Designing a minibinder for a DUF2190 family protein

The surface covered by this binder is a patch of strands and loops, with a short piece of helix, on a DUF2190 family protein from Oscillospiraceae. The binder has 71 residues, arranged as two helices joined by a loop. All structures and binding outcomes here are computational predictions, not experimental measurements.

Target sequence: METAMNGYAENAATFACTAETEPGMPVMVTDSGAVTKAEGTFCGVVLSWRDGFAAVQLNGYVSLPYSGTKPNVGYQVLTADADGNIKAEAAGTAGLQRLVVDADSTHVGFIL

Starting binder: SSSEREELEEALRQNLINQRAVQQIIDQFERALRNGPPNAEDIERAARIFRQDLEQLRQQEEIIRRALARA

Here is the predicted structure of the unmutated complex.
Amino acid sequence: METAMNGYAENAATFACTAETEPGMPVMVTDSGAVTKAEGTFCGVVLSWRDGFAAVQLNGYVSLPYSGTKPNVGYQVLTADADGNIKAEAAGTAGLQRLVVDADSTHVGFIL
Amino acid sequence: SSSEREELEEALRQNLINQRAVQQIIDQFERALRNGPPNAEDIERAARIFRQDLEQLRQQEEIIRRALARA
């Protein structure tokens, strides 16, 4: 029996989030220490939202919808668009790179 | 070879860009902490995760620079 749930606790933190936010939504921290839906750079992805708080995954693997061209495997700058979809930016774009490990016609899998 | 050196130089450039991006996120969390937030412990833990990411990028930078010195 393996009971190593430590990755979950190490991968996530809870933030104030006044707007109800669906699981899978990329978010970014505000100056008050809350999170809000990201458009652009994101620090994490919502796992759950309840009563004005979001549990946010901060590292580890996620698989999310993307917009635009299917992302390639490898390091790429990933941003969130206005609808909360992942967008892979053009090569050479400044920003936070993340390792894309797979992608299909609808979803990109990457490491936060 | 010159192709190998070019690949290593590109990897270094991308690594340094990513370090700056990670540092910017860390700075945002530190600014949030200065405002006395009610969830300071969660924000500190989040910042620690990104500081670990930055440390990994710095170790990767060292590996790339050593490889460049040998190319």
């Amino acid at each position: 029996m393996e009971t190593a749930m430590n990755g979950y606790a190490e991968n996530a933190a809870t933030f104030a989030c006044t707007a109800e936010t669906e699981p899978g939504m990329p978010v970014m921290v505000t100056d008050s220490g809350a999170v809000t839906k990201a458009e652009g750079t994101f620090c994490g992805v919502v796992l759950s939202w309840r009563d004005g708080f979001a549990a946010v995954q901060l590292n580890g693997y996620v698989s999310l919808p993307y917009s635009g061209t299917k992302p390639n495997v490898g390091y790429q700058v990933l941003t969130a668009d206005a609808d909360g979809n992942i967008k892979a930016e053009a090569a050479g774009t400044a920003g936070l790179q993340r390792l894309v490990v797979d992608a299909d016609s609808t979803h990109v899998g990457f490491i936060l | 070879s010159s192709s190998e050196r070019e690949e290593l130089e590109e990897a270094l450039r991308q690594n340094l860009i990513n370090q700056r991006a990670v540092q910017q996120i860390i700075d945002q969390f530190e600014r949030a902490l200065r405002n006395g937030p009610p969830n300071a412990e969660d924000i500190e833990r989040a910042a620690r995760i990104f500081r670990q990411d930055l440390e990994q990028l710095r170790q990767q930078e060292e590996i790339i620079r050593r490889a460049l010195a040998r190319a």

The calculation cannot place the starting binder on the target with confidence. Each round makes one or two swaps in the parent, meaning the best design so far, and the variant takes over only if it ranks higher.

What does I49V do in the binder's second helix? It ranks about level with the parent and is not kept. Valine is one carbon smaller than isoleucine, but neither design has a reliable placement, so there are no contacts to compare.

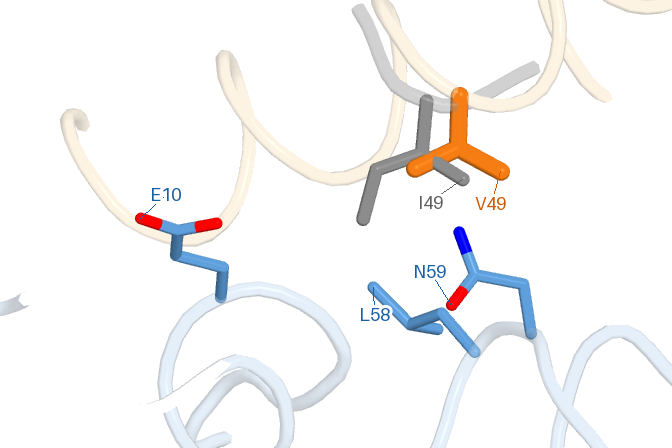
I49V near target Glu10, Leu58 and Asn59, with the old side chain gray, the new one orange and target residues blue. Throughout, dashed lines are the polar contacts of just the one model drawn; the description keeps to bonds found in a majority of the models.

How does A40P/D42S fare at the start of the second helix? Predicted binding is stronger, and this becomes the parent. The binder now has a defined position, with its Ser42 hydrogen bonding to the backbone of target Thr14. Pro40 makes no lasting target contact, though proline often suits a helix's first turn. Either swap, or both, could be responsible.

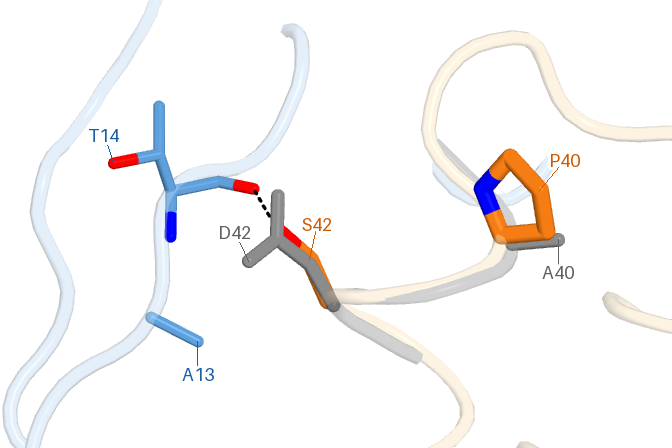
D42S and A40P, shown with target Ala13 and Thr14.

What comes of S42T/I43R in the same helix? It scores far below the parent. In the parent, Ser42 bonds to target Thr14 and Ile43 rests against target Phe15 and Gly33; the variant cannot be placed reliably. A charged arginine may fit that nonpolar spot badly, or threonine's extra methyl may crowd the hydrogen bond.

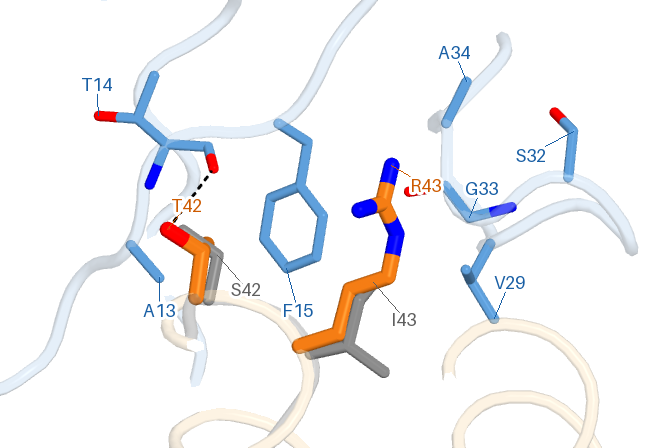
S42T/I43R beside target Thr14, Phe15 and Gly33.

And Q14N/N18F, on the first helix? The pair ranks lower. The parent's Gln14 and Asn18 both hydrogen bond to target Gln97, the latter to its backbone. The shorter Asn14 only grazes target Gly92, and Phe18 lies against Gln97 with a ring that cannot replace the bond. Contacts shift elsewhere too, but losing these polar links is a plausible cause.

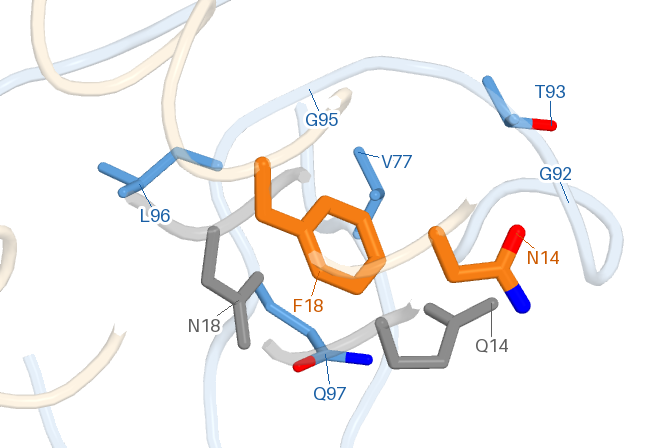
Q14N/N18F with target Gly92, Leu96 and Gln97.

Where does A32N/F50I land, with a swap in each helix? It is heavily disfavored by the calculation. The parent's Ala32 sits lightly beside target Val29, Thr30, Asp31 and Gly33, and its Phe50 meets target Cys43. The variant has no dependable placement, perhaps because asparagine needs more room or because isoleucine lacks the ring's reach.

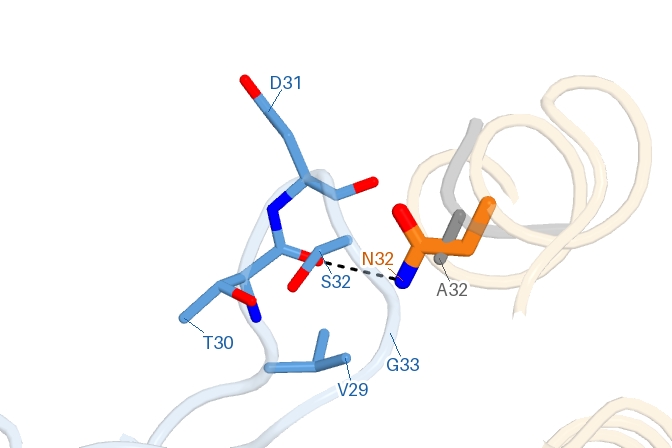
A32N beside the target stretch from Val29 to Gly33.

What is the effect of A21N/P37Y? Predicted binding is much weaker. Ala21, in the parent's first helix, nestles against target Gly95 and Leu96, while Pro37 in its loop skims target Ser32 and Gly33. Both replacements put more bulk near target backbone, which may be why the binder's position becomes uncertain.

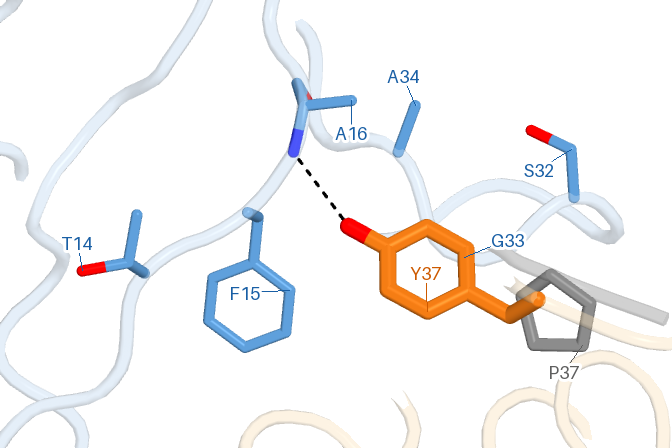
P37Y near target Phe15, Ser32 and Gly33.

How does R45I/I49V, in the second helix, compare? It scores about the same, so the parent stays. Binder Arg45 hydrogen bonds to the backbone of target Ala12, whereas Ile45 only brushes target Ala13 and Leu58. Val49 keeps isoleucine's contacts with target Leu58 and Asn59. New packing, of binder Ile17 on target Ala94 and binder Ala46 on target Leu58, may offset the lost bond.

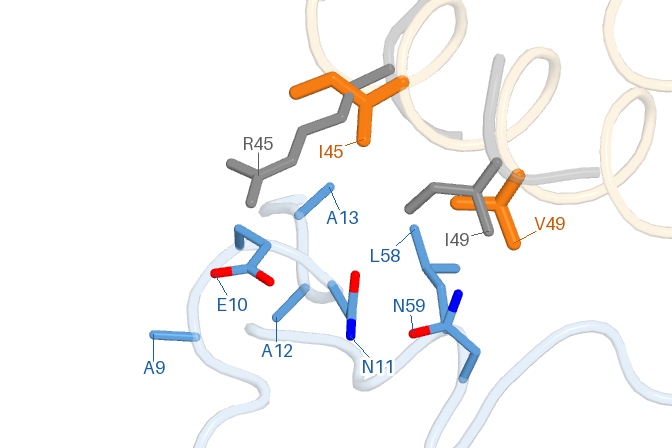
R45I/I49V with target Ala12, Ala13, Leu58 and Asn59.

What happens with Q28F alone, in the first helix? The design scores below the parent. Binder Gln28 lies against target Met28 and Val29 and hydrogen bonds to the Val29 backbone. A phenylalanine side chain cannot make that bond, a possible reason why no trustworthy arrangement emerges.

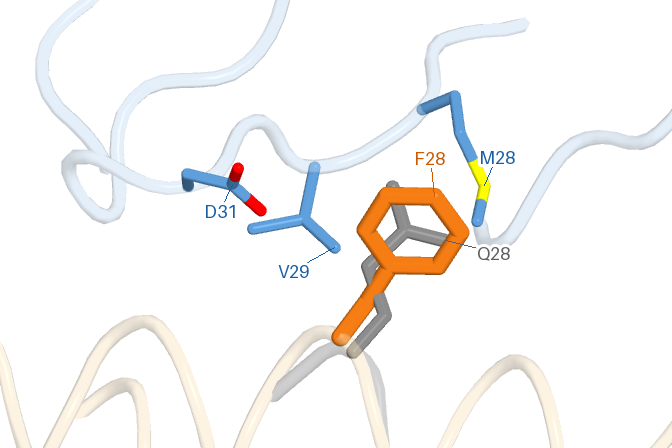
Q28F beside target Met28, Val29 and Asp31.

What about N18L/I49V? It ranks far lower. The parent's Asn18 bonds to the backbone of target Gln97 and its Ile49 touches target Leu58 and Asn59, but the variant has no clear placement. Since I49V changes little in earlier rounds, suspicion falls on binder Leu18, which resembles asparagine in size but lacks its amide.

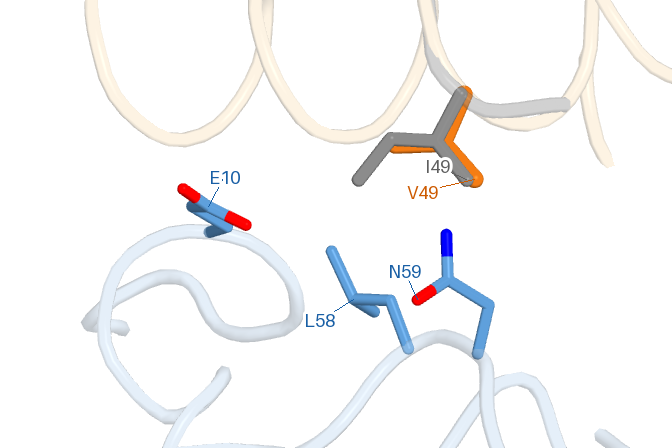
The I49V swap of this pair, with target Glu10, Leu58 and Asn59.

How does the calculation treat Q28W/S42M? It strongly disfavors the pair. In the parent, Gln28 and Ser42 bond to the target backbone at Val29 and Thr14 respectively. Replacing both with larger, greasier side chains leaves the binder without a reliable position, plausibly because two polar anchors go at once.

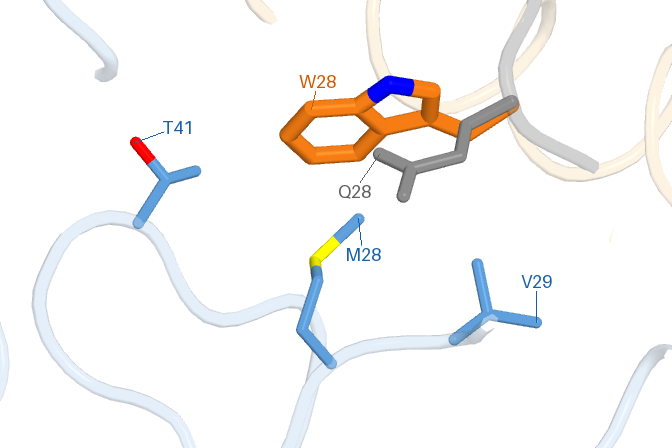
Q28W near target Met28, Val29 and Thr41.

What follows from Q14M/F29I, both in the first helix? Predicted binding is weaker. The parent's Gln14 bonds to target Gln97, and its Phe29 sits against target Phe15, Val29 and Cys43. The variant's placement is too uncertain to read, and the cost could come from the missing amide, the missing ring or both.

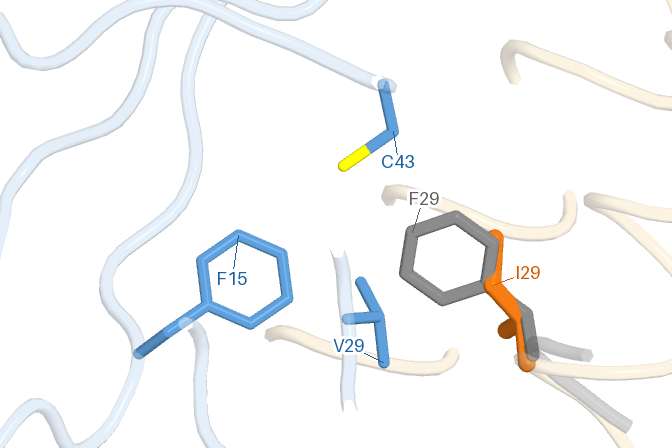
F29I with target Phe15, Val29 and Cys43.

How does A21R/F50V compare with the parent? It scores far below it and is dropped. The parent's Ala21 fits against target Gly95 and Leu96, and its Phe50 against target Cys43, while the variant has no credible placement. Arginine may be too long for the first site, or valine too short for the second.

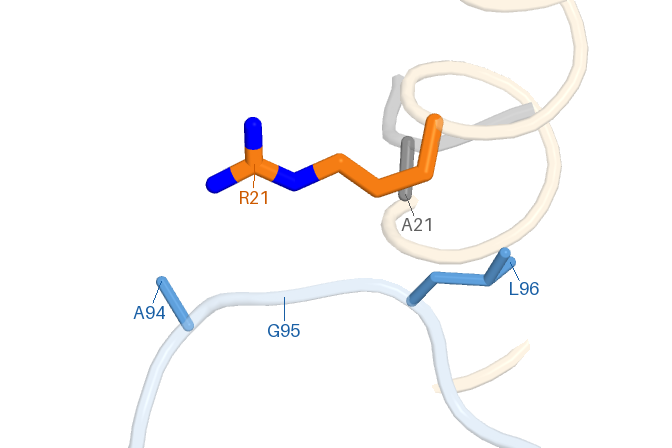
A21R near target Ala94, Gly95 and Leu96.

What does I25L do, moving a side-chain branch in the first helix? It ranks higher and is carried forward. Binder Ile25 touches target Met28 and Leu96, while Leu25 touches Met28 and Cys43. Binder Ser42 also gains contact with target Phe15, and binder Phe50 with target Leu58. Isoleucine and leucine are equal in size, so leucine's shape probably lets both helices settle more snugly.

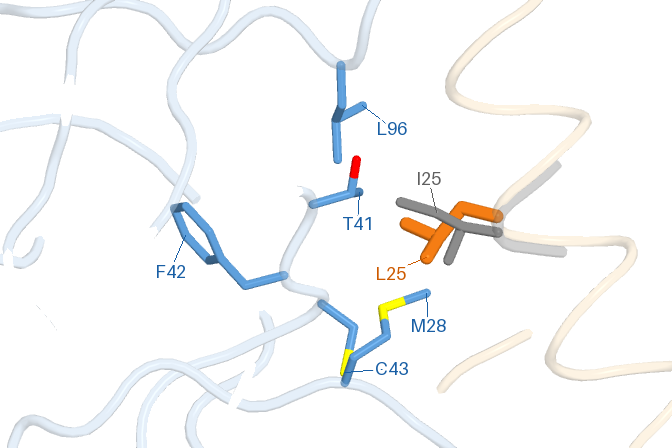
I25L with target Met28, Cys43 and Leu96.

How does F50H fare in the second helix? It is disfavored by the calculation. Binder Phe50 presses on target Cys43 and Leu58, but His50 only just reaches Cys43, and binder Arg45 loses a hydrogen bond to the backbone of target Ala9. The smaller, more polar ring seems a poorer match for this nonpolar patch.

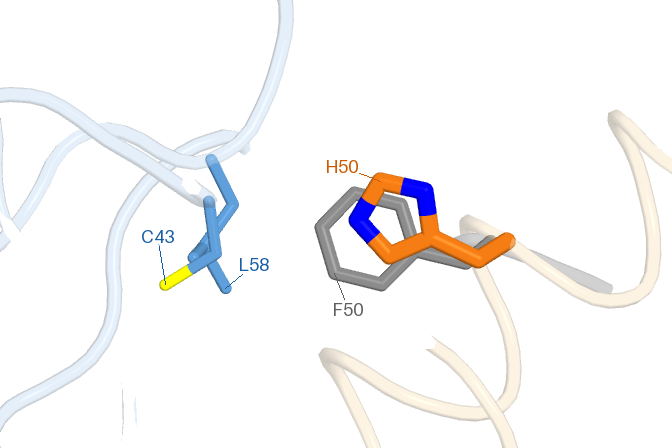
F50H beside target Cys43 and Leu58.

What comes of P37A in the binder's loop? Predicted binding is essentially unchanged, and the parent keeps its proline. Both residues make only glancing contact with target Ser32 and Gly33. Binder Ile49 gains a contact with target Asn11 as binder Ser42 loses one with target Phe15. The proline ring itself appears dispensable.

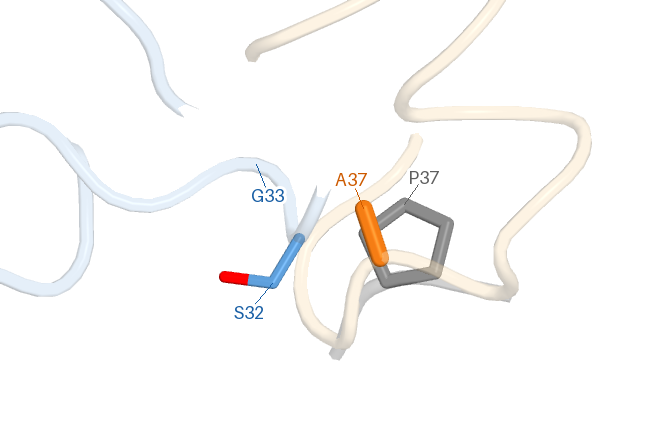
P37A near target Ser32 and Gly33.

Where does I17L/E41R land, with a swap in each helix? It scores above the parent and replaces it. Binder Ile17 brushes target Ala94 and Gly95, while Leu17 brushes Gln97, and the backbone of binder Gln14 gains a hydrogen bond to that same target glutamine. Binder position 41 has no persistent partner on the target with either charge. The added bond may explain the gain, but neither swap is tested alone.

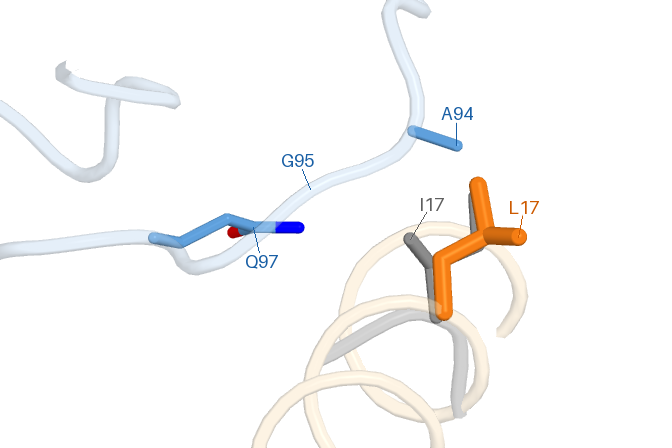
I17L with target Ala94, Gly95 and Gln97.

What does Q28F do in this newer parent? It ranks far lower. This time the complex can be read: binder Phe28 lies against target Met28 and Val29, but the hydrogen bond from Gln28 to the Val29 backbone is gone. Nonpolar contact apparently does not make up for it.

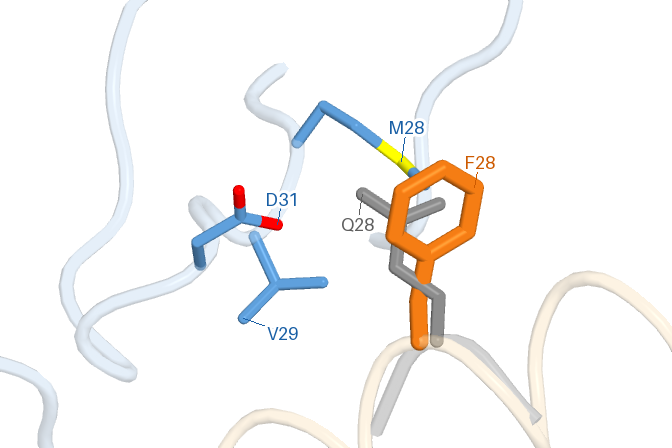
Q28F with target Met28, Val29 and Asp31.

And A21D/Q60W, one in each helix? Predicted binding is weaker. Binder Asp21 keeps alanine's contacts with target Gly95 and Leu96 and adds a bond to the Gly95 backbone, but the backbone of binder Gln14 loses its bond to target Gln97. Binder Gln60 grazes target Tyr75, whereas Trp60 finds no steady partner. Partly burying a charge may cost more than the new bond returns, though the tryptophan could also contribute.

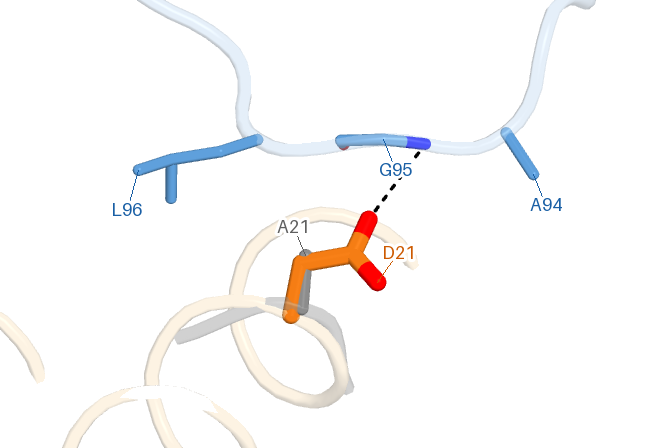
A21D beside target Ala94, Gly95 and Leu96.

What is the effect of N39Q in the binder's loop? It is favored by the calculation and kept. Binder Asn39 only skims target Thr14 and Ala16, while Gln39, one carbon longer, settles against target Phe53. That extra reach seems to outweigh the loss of contact between binder Phe50 and target Cys43.

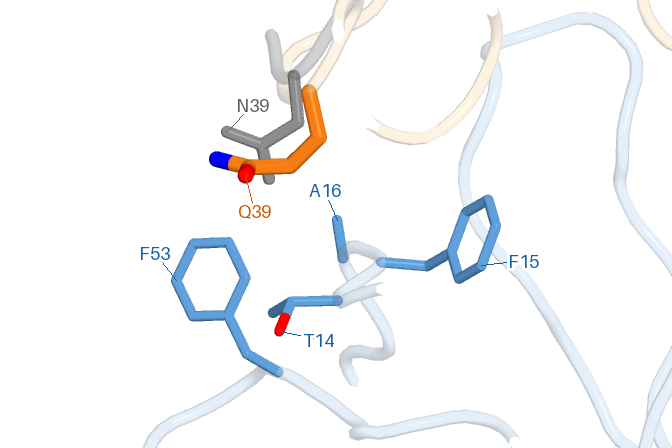
N39Q with target Thr14, Ala16 and Phe53.

The best design overall carries I17L/I25L/N39Q/A40P/E41R/D42S. It ranks far above the start, and its interface is predicted with confidence.

Final binder: SSSEREELEEALRQNLLNQRAVQQLIDQFERALRNGPPQPRSIERAARIFRQDLEQLRQQEEIIRRALARA

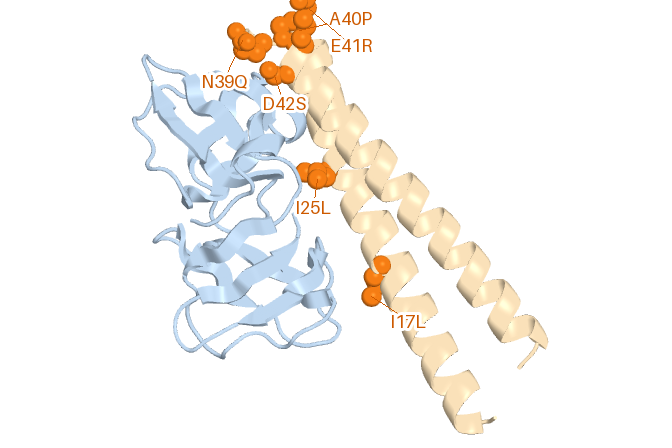
The final complex, with the target pale blue, the binder pale orange and side chains that differ from the start as orange spheres.

The predictions favor a binder with a nonpolar center and polar side chains that reach the target's backbone. In the center, binder Leu25 meets target Met28, Phe29 meets target Phe15, Val29 and Cys43, and Ile43 meets target Phe15 and Gly33. Binder Ile49 covers target Leu58 and Asn59, where valine can make the same contacts. A small Ala21 suits the target loop at Gly95 and Leu96, glutamine at binder position 39 reaches target Phe53, and phenylalanine is preferred to histidine at binder position 50.

Around that center, binder Gln14 and Asn18 hydrogen bond to target Gln97. Binder Asn35 bonds to the target backbone at Asp31, Ser42 at Thr14, and Arg45 at Glu10 and Ala12, although Arg45 appears replaceable. Glutamine is also favored over phenylalanine at binder position 28, even though it is not among the final design's main contacts.

The predictions argue against trading the binder's amides at 14, 18 and 28 for nonpolar side chains, enlarging Ala21 or Ser42, putting a charge at 43, or shrinking the rings at 29 and 50. Only the cautions at 28 and 50 rest on single swaps; the others are inferred from pairs and are less certain.